Scientist: The target is nucleoside 2-deoxyribosyltransferase from Pseudomonadota.

Target sequence: MKLYLAGPDVFRPDVRQWAEGVRALCRRQGHQALIPLDGMETTAAGIYNNNLKLIGEADAVLANLNPFRGSEPDSGTCVEIGYALALGKPVIGYADDLRPMRERLGASAQSRDAAGWRVENFGLALNLMLAVPVRLEQGGIEAALRVLGEPSRQSAPA

Starting minibinder: GLEKELKNITKEEFKKLLDIFEKEIKKSDDLEYLREFQKILLKAFARLLDKYGYDKELYKRLSYAVRSVVFKDGENKEIIEETKKVKKKAKKLQ

This is the structural model for those sequences.
């Protein structure tokens, strides 16, 4: 399968070593990694358009949904997920901490964060706009690769 | 000079320059220095394309390094033009 690798990993200080590693990992599983760094793009618009083109070419998206620059996933990754879902592409997200959001964020007894904003209480690990349509796997990209092609684990709302 | 050295550049010399550049990207805040180094590498790679054809792995390494400077520096007109030349030449050789 052609797999678009979404996530903040493009900002890693060791990005080349990371890219080589995940490309090899995907190949060992019979897949081709589509990494948004592969094109020589030097403008914001060029990067944006190339990423959307690669998502269109992908059979599935594997998304790193670990917190980035705060307690939420990378915003660019979230946009890419929305685009992929609109195209009918399966999306598998992975993160190290998939505890329910209230627990993960340390919400108050009134389900509020430290700034006083309400925290969702659906038992989901991430904002419902991600956690409902995206299959979530605890761990790294290897965890997402292991479930690729399996039937979705449907979380029925209570 | 530099232009004569670029004409005769080998893949091994280019790899060494790229190794140095990758380290400089991590430790330097001098954007003008990084731009100049970036231009040298883009021109050198264009010479490698002329002499040895398309090397997919070196293209990817250069792409990652160029992107890393773009993330620090933002858009730069000269770098945009130099990368267009390299991209166009590389496409013809793929």
């Amino acid at each position: 399968m052609k797999l678009y690798l979404a996530g903040p990993d493009v900002f890693r200080p060791d990005v080349r070593q990371w890219a080589e590693g995940v490309r090899a990992l995907c190949r060992r599983q019979g897949h081709q990694a589509l990494i948004p760094l592969d094109g020589m793009e030097t403008t914001a618009a060029g990067i944006y358009n190339n990423n959307l083109k690669l998502i269109g070419e992908a059979d599935a998206v594997l998304a790193n949904l670990n917190p980035f620059r705060g307690s939420e996933p990378d915003s660019g990754t979230c946009v890419e997920i929305g685009y992929a879902l609109a195209l009918g592409k399966p999306v598998i997200g992975y993160a190290d901490d998939l505890r329910p959001m209230r627990e993960r964020l340390g919400a108050s007894a009134q389900s509020r964060d430290a700034a006083g904003w309400r925290v969702e209480n659906f038992g989901l690990a991430l904002n419902l706009m991600l956690a409902v349509p995206v299959r979530l796997e605890q761990g790294g990209i290897e965890a997402a690769l292991r479930v690729l092609g399996e039937p979705s684990r449907q979380s029925a709302p209570a | 000079g530099l232009e004569k050295e670029l004409k005769n550049i080998t893949k091994e010399e280019f790899k060494k320059l790229l190794d140095i550049f990758e380290k400089e990207i991590k430790k330097s805040d001098d954007l003008e220095y990084l731009r100049e180094f970036q231009k040298i590498l883009l021109k050198a790679f264009a010479r490698l394309l002329d002499k040895y054809g398309y090397d997919k792995e070196l293209y990817k390494r250069l792409s990652y390094a160029v992107r890393s400077v773009v993330f620090k520096d933002g858009e730069n007109k000269e770098i945009i033009e130099e990368t267009k030349k390299v991209k166009k030449k590389a496409k013809k050789l793929q």

All structures and binding effects here are computed from modelled interfaces, not measured.

The first mutant is A46L+T83S. The binder's Ala46 has no steady target contact, while Thr83 packs against the target's Met40 and Thr42 and hydrogen-bonds to Thr42.

Colleague: It is predicted to bind more tightly and becomes the template. Ser83 keeps both interactions with Thr42 but leaves Met40, as does the binder's Val86. The binder's Leu42 and Val66 now meet Met40 instead. Leu46 makes no steady contact, so any effect it has is probably indirect.

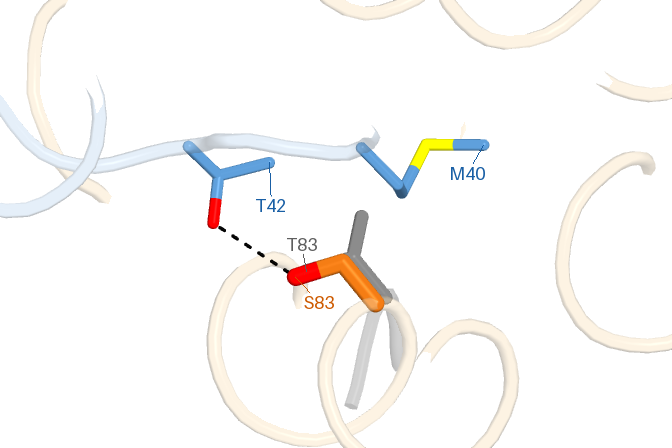
T83S near the target's Met40 and Thr42, with the old side chain gray, the new one orange and target residues blue. The close-ups each come from a single predicted structure, whose polar contacts are dashed; a bond that most other predictions lack is treated as absent in the text.

Scientist: What about V70Q+F71W? Val70 rests on the target's Thr42, and Phe71 on its Phe11 and Leu37.

Colleague: Predicted binding is weaker. Gln70 hydrogen-bonds to Thr42's backbone, and Trp71 keeps Phe11 but loses Leu37. The binder's Ile79 packing and Ser83 hydrogen bond with Thr42 also disappear, so the new bond may cost more than it brings.

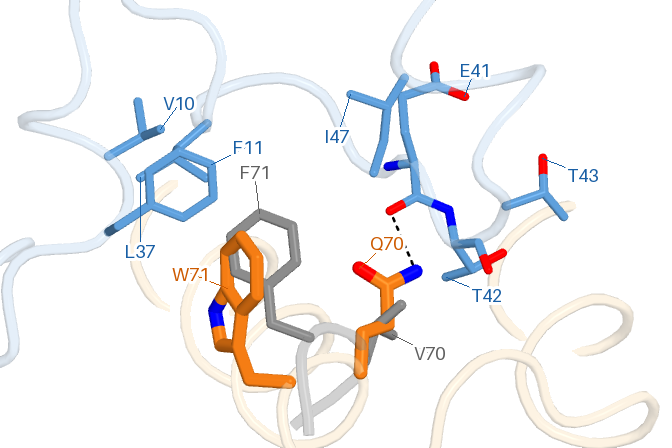
V70Q+F71W with the target's Phe11, Leu37 and Thr42.

Scientist: And E22F+K60E+I79G? Glu22 forms a salt bridge with the target's Arg16, Lys60 lies against its similarly charged Arg23, and Ile79 touches its Thr42.

Colleague: This one is predicted to bind far more weakly, with no reliable placement on the target. Losing the salt bridge or putting flexible glycine in a helix could outweigh any relief of charge repulsion.

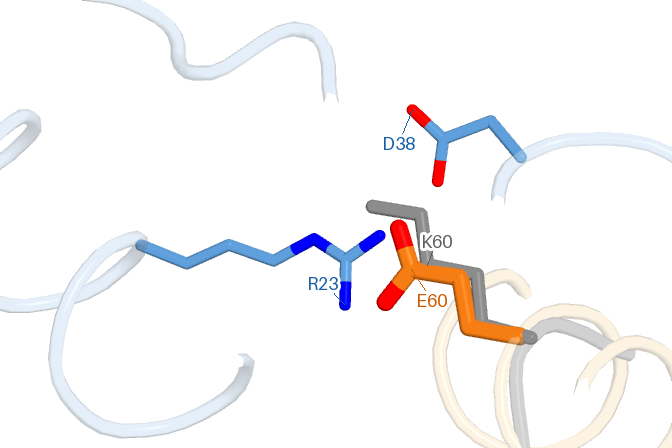
K60E beside the target's Arg23 and Asp38.

Scientist: Next is K60R+V70L+E81K. Lys60 and Val70 touch the target's Arg23 and Thr42 respectively, and Glu81 has no lasting contact.

Colleague: The prediction is tighter binding, making this the template. Arg60 and Leu70 keep the same partners, and Lys81 stays off the interface. The binder's Ser83 regains the target's Met40, while Lys87 leaves it and Ser63 loses its backbone hydrogen bonds. These shifts don't readily explain the gain.

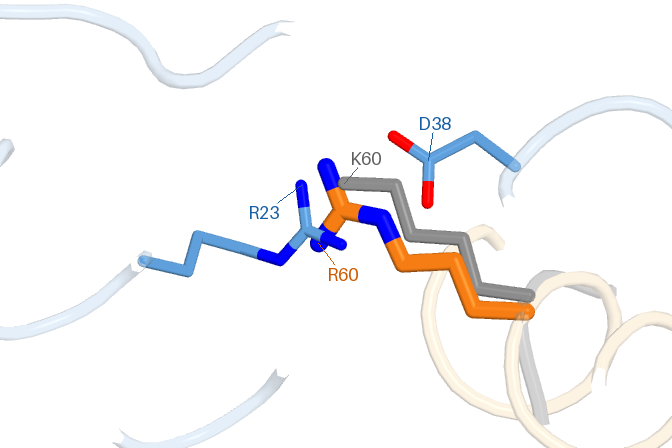
K60R beside the target's Arg23 and Asp38.

Scientist: What does S63Y+V66Y+L70V do? Ser63 and Val66 sit against the target's Met40, and Leu70 against its Thr42.

Colleague: It is predicted to bind much more weakly, and its position is uncertain. Val70 was tolerated earlier, so I suspect the bulky tyrosines crowd the Met40 loop.

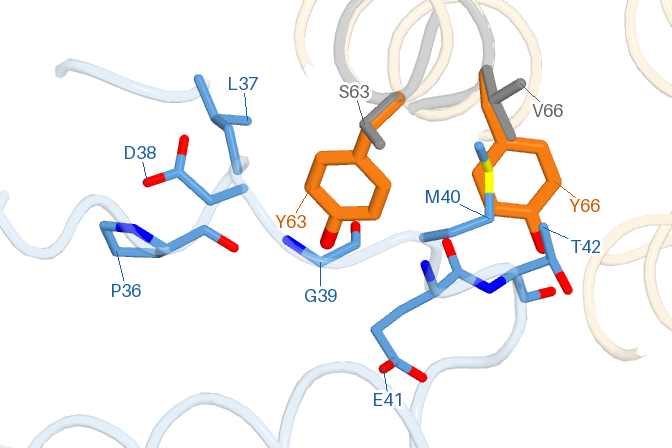
S63Y+V66Y laid onto the template's pose, along the target's Pro36 to Thr42.

Scientist: Consider L62V+Y64D. Leu62 touches the target's Met40. Tyr64 lies across its Arg16, Ala19 and Leu37 and hydrogen-bonds to its Arg23 and Asp38.

Colleague: Predicted binding is far weaker. Val62 still reaches Met40, but Asp64 only grazes the target's Val15, Arg16 and Leu37. The binder's Arg67 also loses the target's Ile47, and new contacts from Ser63 and Leu70 don't compensate. Aspartate probably cannot replace tyrosine's broad ring and far-reaching hydroxyl.

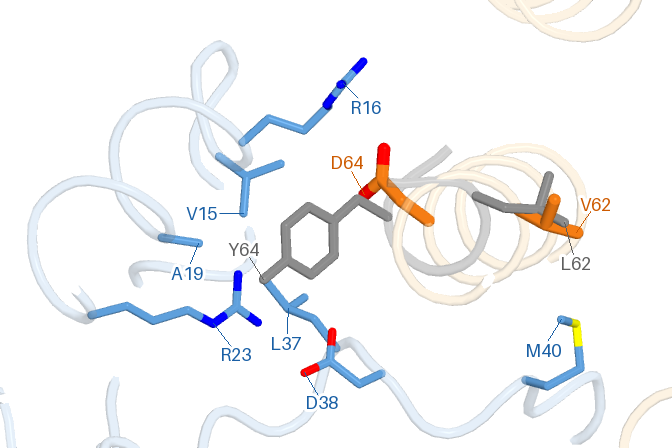
L62V+Y64D with the target's Arg16, Arg23, Leu37, Asp38 and Met40.

Scientist: How about F71Y+E75A+I80F? On the target, Phe71 touches Phe11, Glu75 touches Thr43 and hydrogen-bonds to Ala44's backbone, and Ile80 covers Thr42 and Thr43.

Colleague: That mutant is predicted to bind more weakly. Tyr71 keeps Phe11, but Ala75 loses the hydrogen bond and hardly reaches the threonines, while Phe80 holds only Thr43. A looser grip on this stretch is a plausible cause.

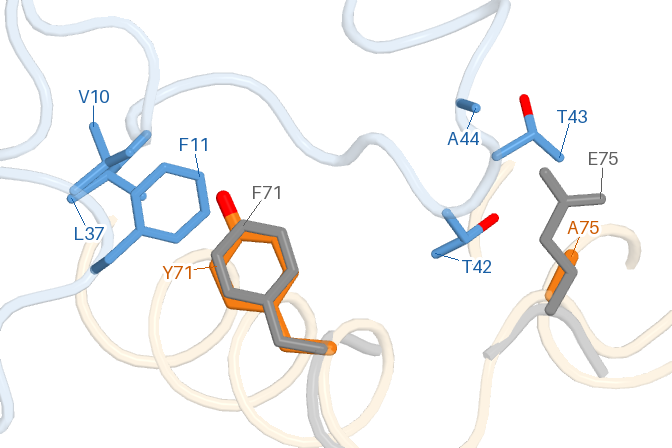
F71Y+E75A with the target's Phe11, Thr43 and Ala44.

Scientist: Then K26R+L42Y+S63E? The binder's Lys26 brushes the target's Pro13, and its Leu42 and Ser63 touch the target's Met40.

Colleague: Weaker binding is predicted. Arg26 makes no steady contact, and Tyr42 keeps Met40. Glu63 hydrogen-bonds to the backbone of the target's Gly39 but brings negative charge near its Asp38. The binder's Tyr64 and Ser83 lose their hydrogen bonds to Asp38 and Thr42, perhaps because repulsion shifts the fit.

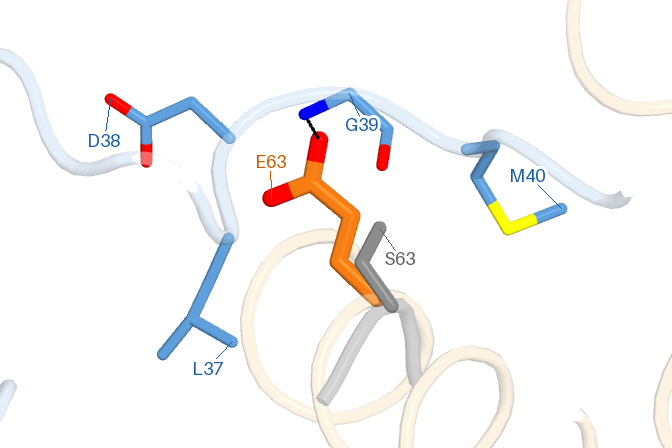
S63E beside the target's Leu37, Asp38, Gly39 and Met40.

Scientist: What about R60K+S68E+L70V? Arg60 leans on the target's Arg23 and Leu70 on its Thr42, while Ser68 has no steady partner.

Colleague: It is predicted to bind more weakly. Lys60 stays near Arg23 without packing on it, Val70 keeps Thr42, and Glu68 skims the target's Val15 and Arg16. The binder's Arg61 slips off Arg16. This suggests Arg60 or Leu70 helped earlier, though Glu68 confounds the comparison.

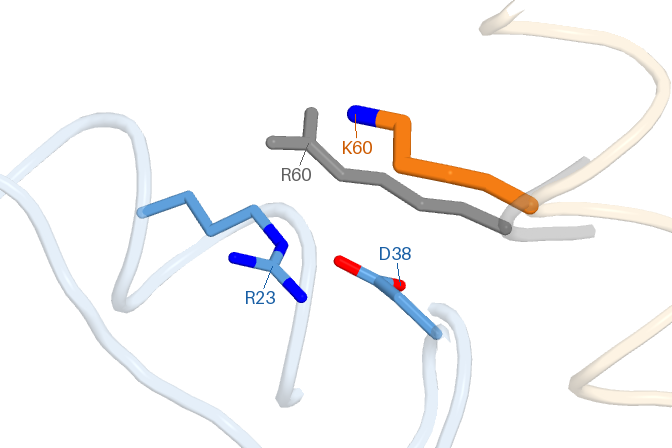
R60K beside the target's Arg23 and Asp38.

Scientist: Take E22K+Y59W+R67Y. On the target, Glu22 pairs with Arg16 and Tyr59 touches Met40. Arg67 hydrogen-bonds to Pro36's backbone and lies against Leu37 and Ile47.

Colleague: Predicted binding is much weaker, and no dependable arrangement emerges. Lys22 would turn attraction to Arg16 into repulsion, and a rigid ring at 67 is unlikely to reproduce arginine's reach. Trp59 may contribute too.

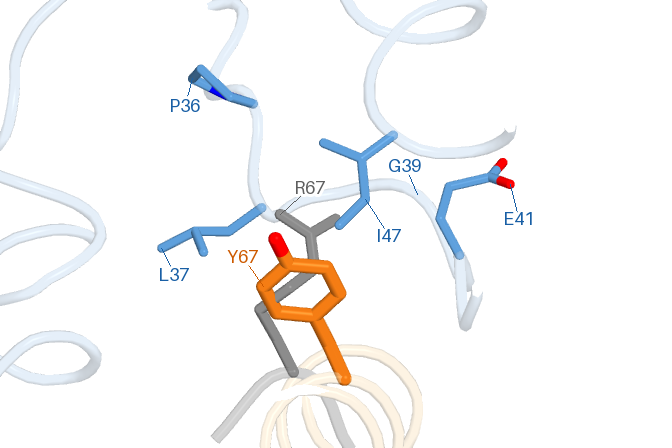
R67Y laid onto the template's pose, near the target's Pro36, Leu37 and Ile47.

Scientist: And F71Q+I79A+K87L? Phe71 meets the target's Phe11, Ile79 touches its Thr42, and Lys87 forms a salt bridge with its Glu41.

Colleague: This mutant is predicted to bind far more weakly and has no convincing docked position. It removes an aromatic ring, nonpolar bulk and a charge pair together, and any of those losses could matter.

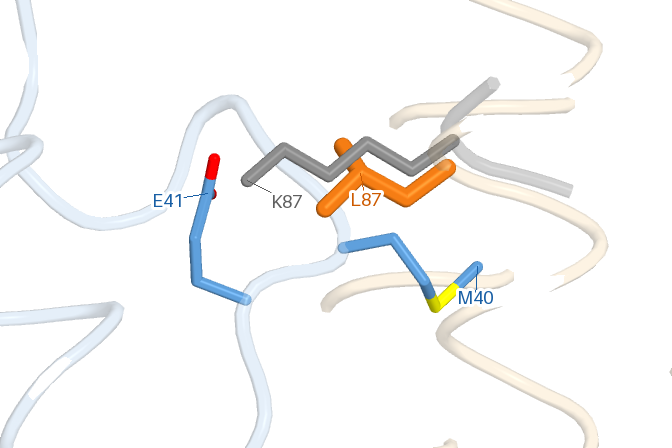
K87L beside the target's Met40 and Glu41.

Scientist: Next, D19E+F45L+Y59F. The binder's Asp19 and Phe45 have no steady target contact, and Tyr59 lies on the target's Met40.

Colleague: It is predicted to bind more tightly and becomes the template. Phe59 covers the target's Gly39 as well as Met40, Leu45 brushes Met40, and Glu19 stays off the interface. The binder's Ser63 now hydrogen-bonds to the target's backbone at Leu37 and Met40, and Lys87 replaces Ser83 against Met40. Dropping the tyrosine hydroxyl may let the loop settle closer, although that substitution isn't isolated.

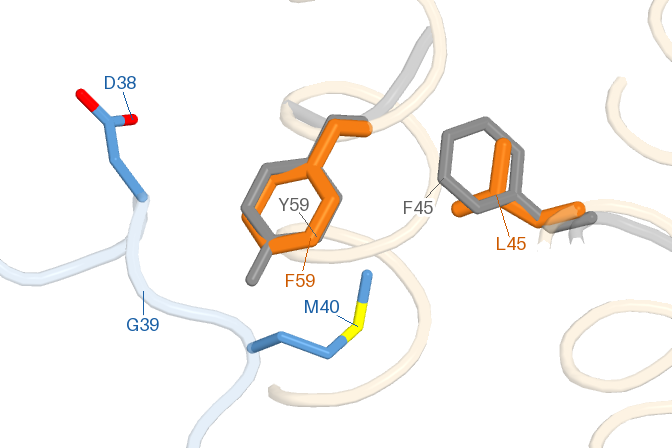
F45L+Y59F with the target's Asp38, Gly39 and Met40.

Scientist: What of K26R+E75V+I80F? On the target, Lys26 grazes Pro13, Glu75 touches Thr43 and bonds to Ala44's backbone, and Ile80 spans Thr42 and Thr43.

Colleague: The prediction is weaker binding. Arg26 has no steady partner, and Val75 and Phe80 hold only Thr43. As with the earlier Ala75 mutant, losing the Ala44 hydrogen bond or the Thr42 packing may be responsible.

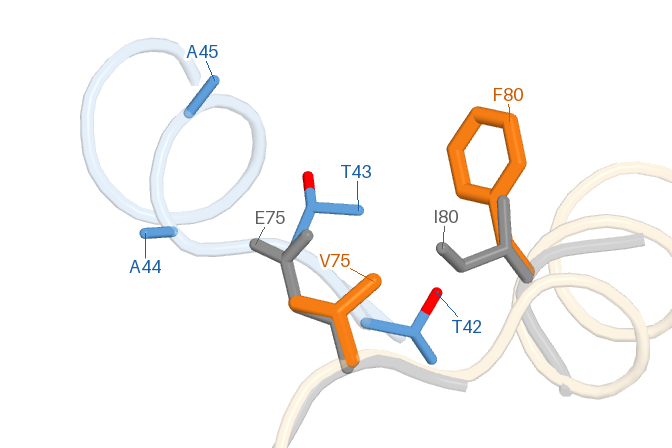
E75V+I80F with the target's Thr42, Thr43 and Ala44.

Scientist: How does F59R+R60T+F71M fare? Phe59 covers the target's Gly39 and Met40, and Phe71 its Phe11. Arg60 touches its Arg23 and, in this template, forms a salt bridge with its Asp38.

Colleague: It is predicted to bind far more weakly. All three new side chains make only glancing contact, the salt bridge is gone, and the binder's Ser63 loses its bond to Met40's backbone. Flexible chains probably cover these patches less well than rings, and threonine is short and uncharged.

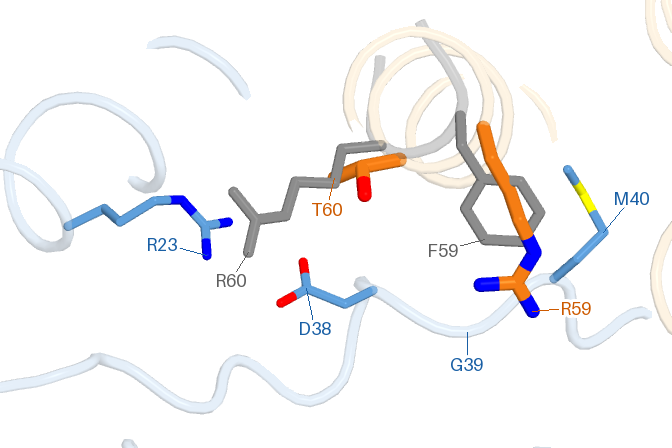
F59R+R60T with the target's Arg23, Asp38, Gly39 and Met40.

Scientist: And F59V+R60Y+R67F? On the target, Phe59 rests on Gly39 and Met40, Arg60 pairs with Asp38, and Arg67 contacts Pro36, Leu37 and Ile47.

Colleague: Much weaker binding is predicted, with the placement unresolved. Valine offers less surface, Tyr60 cannot form a salt bridge, and Phe67's ring cannot donate the hydrogen bond to Pro36. The losses may add up.

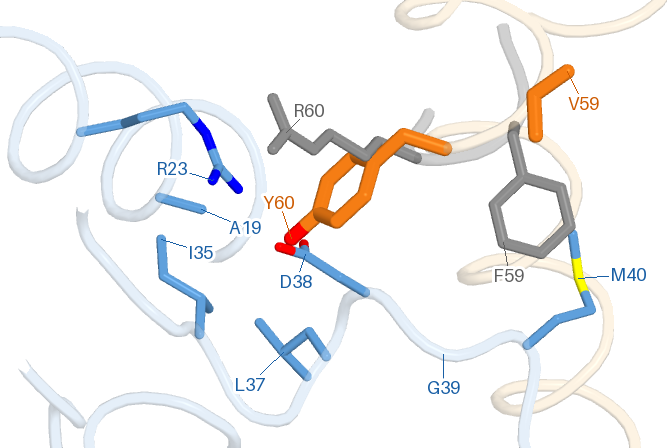
F59V+R60Y laid onto the template's pose, near the target's Arg23, Asp38 and Met40.

Scientist: What about R61M+Y64S+R67V? Arg61 lies against the target's Arg16 despite their like charges. Tyr64 bridges its Arg16 helix and Asp38 loop, and Arg67 reaches its Pro36, Leu37 and Ile47.

Colleague: This is predicted to bind far more weakly, without a trustworthy pose. Shortening positions 64 and 67 likely strips out central packing and hydrogen bonds, masking any benefit from removing the charge at 61.

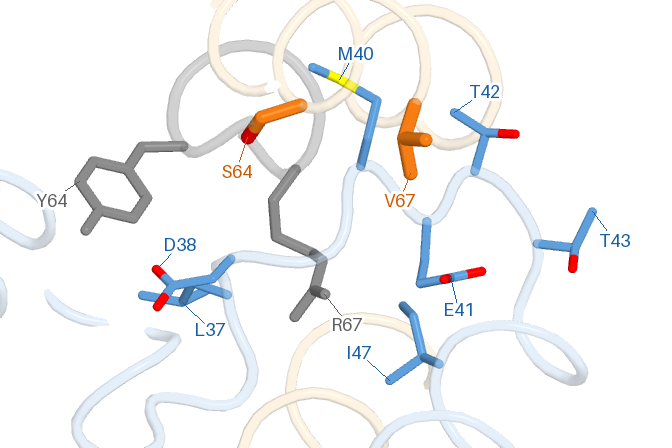
Y64S+R67V laid onto the template's pose, near the target's Leu37, Asp38 and Ile47.

Scientist: Which design is best overall?

Colleague: The template carrying D19E+F45L+A46L+Y59F+K60R+V70L+E81K+T83S. It is predicted to bind far more tightly than the starting design, with a confidently modelled interface.

Final sequence: GLEKELKNITKEEFKKLLEIFEKEIKKSDDLEYLREFQKILLKALLRLLDKYGYDKELFRRLSYAVRSVLFKDGENKEIIKESKKVKKKAKKLQ

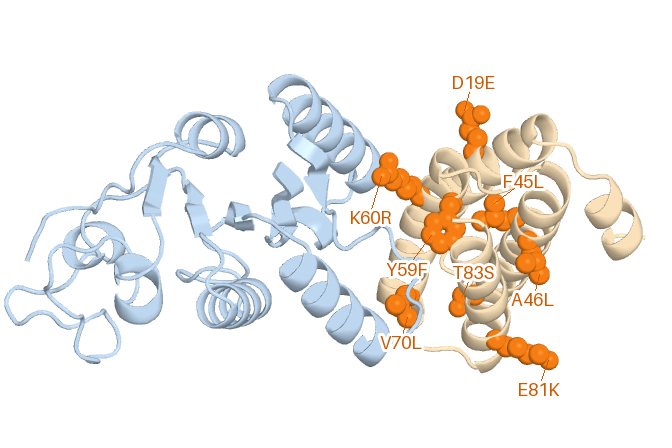
The final complex, with the target pale blue, the binder pale orange and side chains that differ from the start as orange spheres.

Scientist: So what does this target want from a binder?

Colleague: The predictions favor a close fit along the target's loop from Pro36 to Thr43, though substitutions came in groups, so individual roles are inferred. Its Met40 suits a nonpolar cradle of the binder's Leu42, Phe59, Leu62 and Val66, with small Ser63 bonding to the loop backbone. The binder's Tyr64 and Arg67 provide long reach, packing and hydrogen bonds, and Phe71 covers the target's Phe11.

Around the target's Thr42, Thr43 and Ala44, the predictions favor aliphatic side chains at binder positions 70, 79 and 80, plus hydrogen bonds from Glu75 and Ser83. The binder's Glu22, Arg60 and Lys87 supply opposite charges for the target's Arg16, Asp38 and Glu41. Avoid bulk at 63 and 66, negative charge beside Asp38, breaking those salt bridges, and replacing Tyr64, Arg67 or Phe71.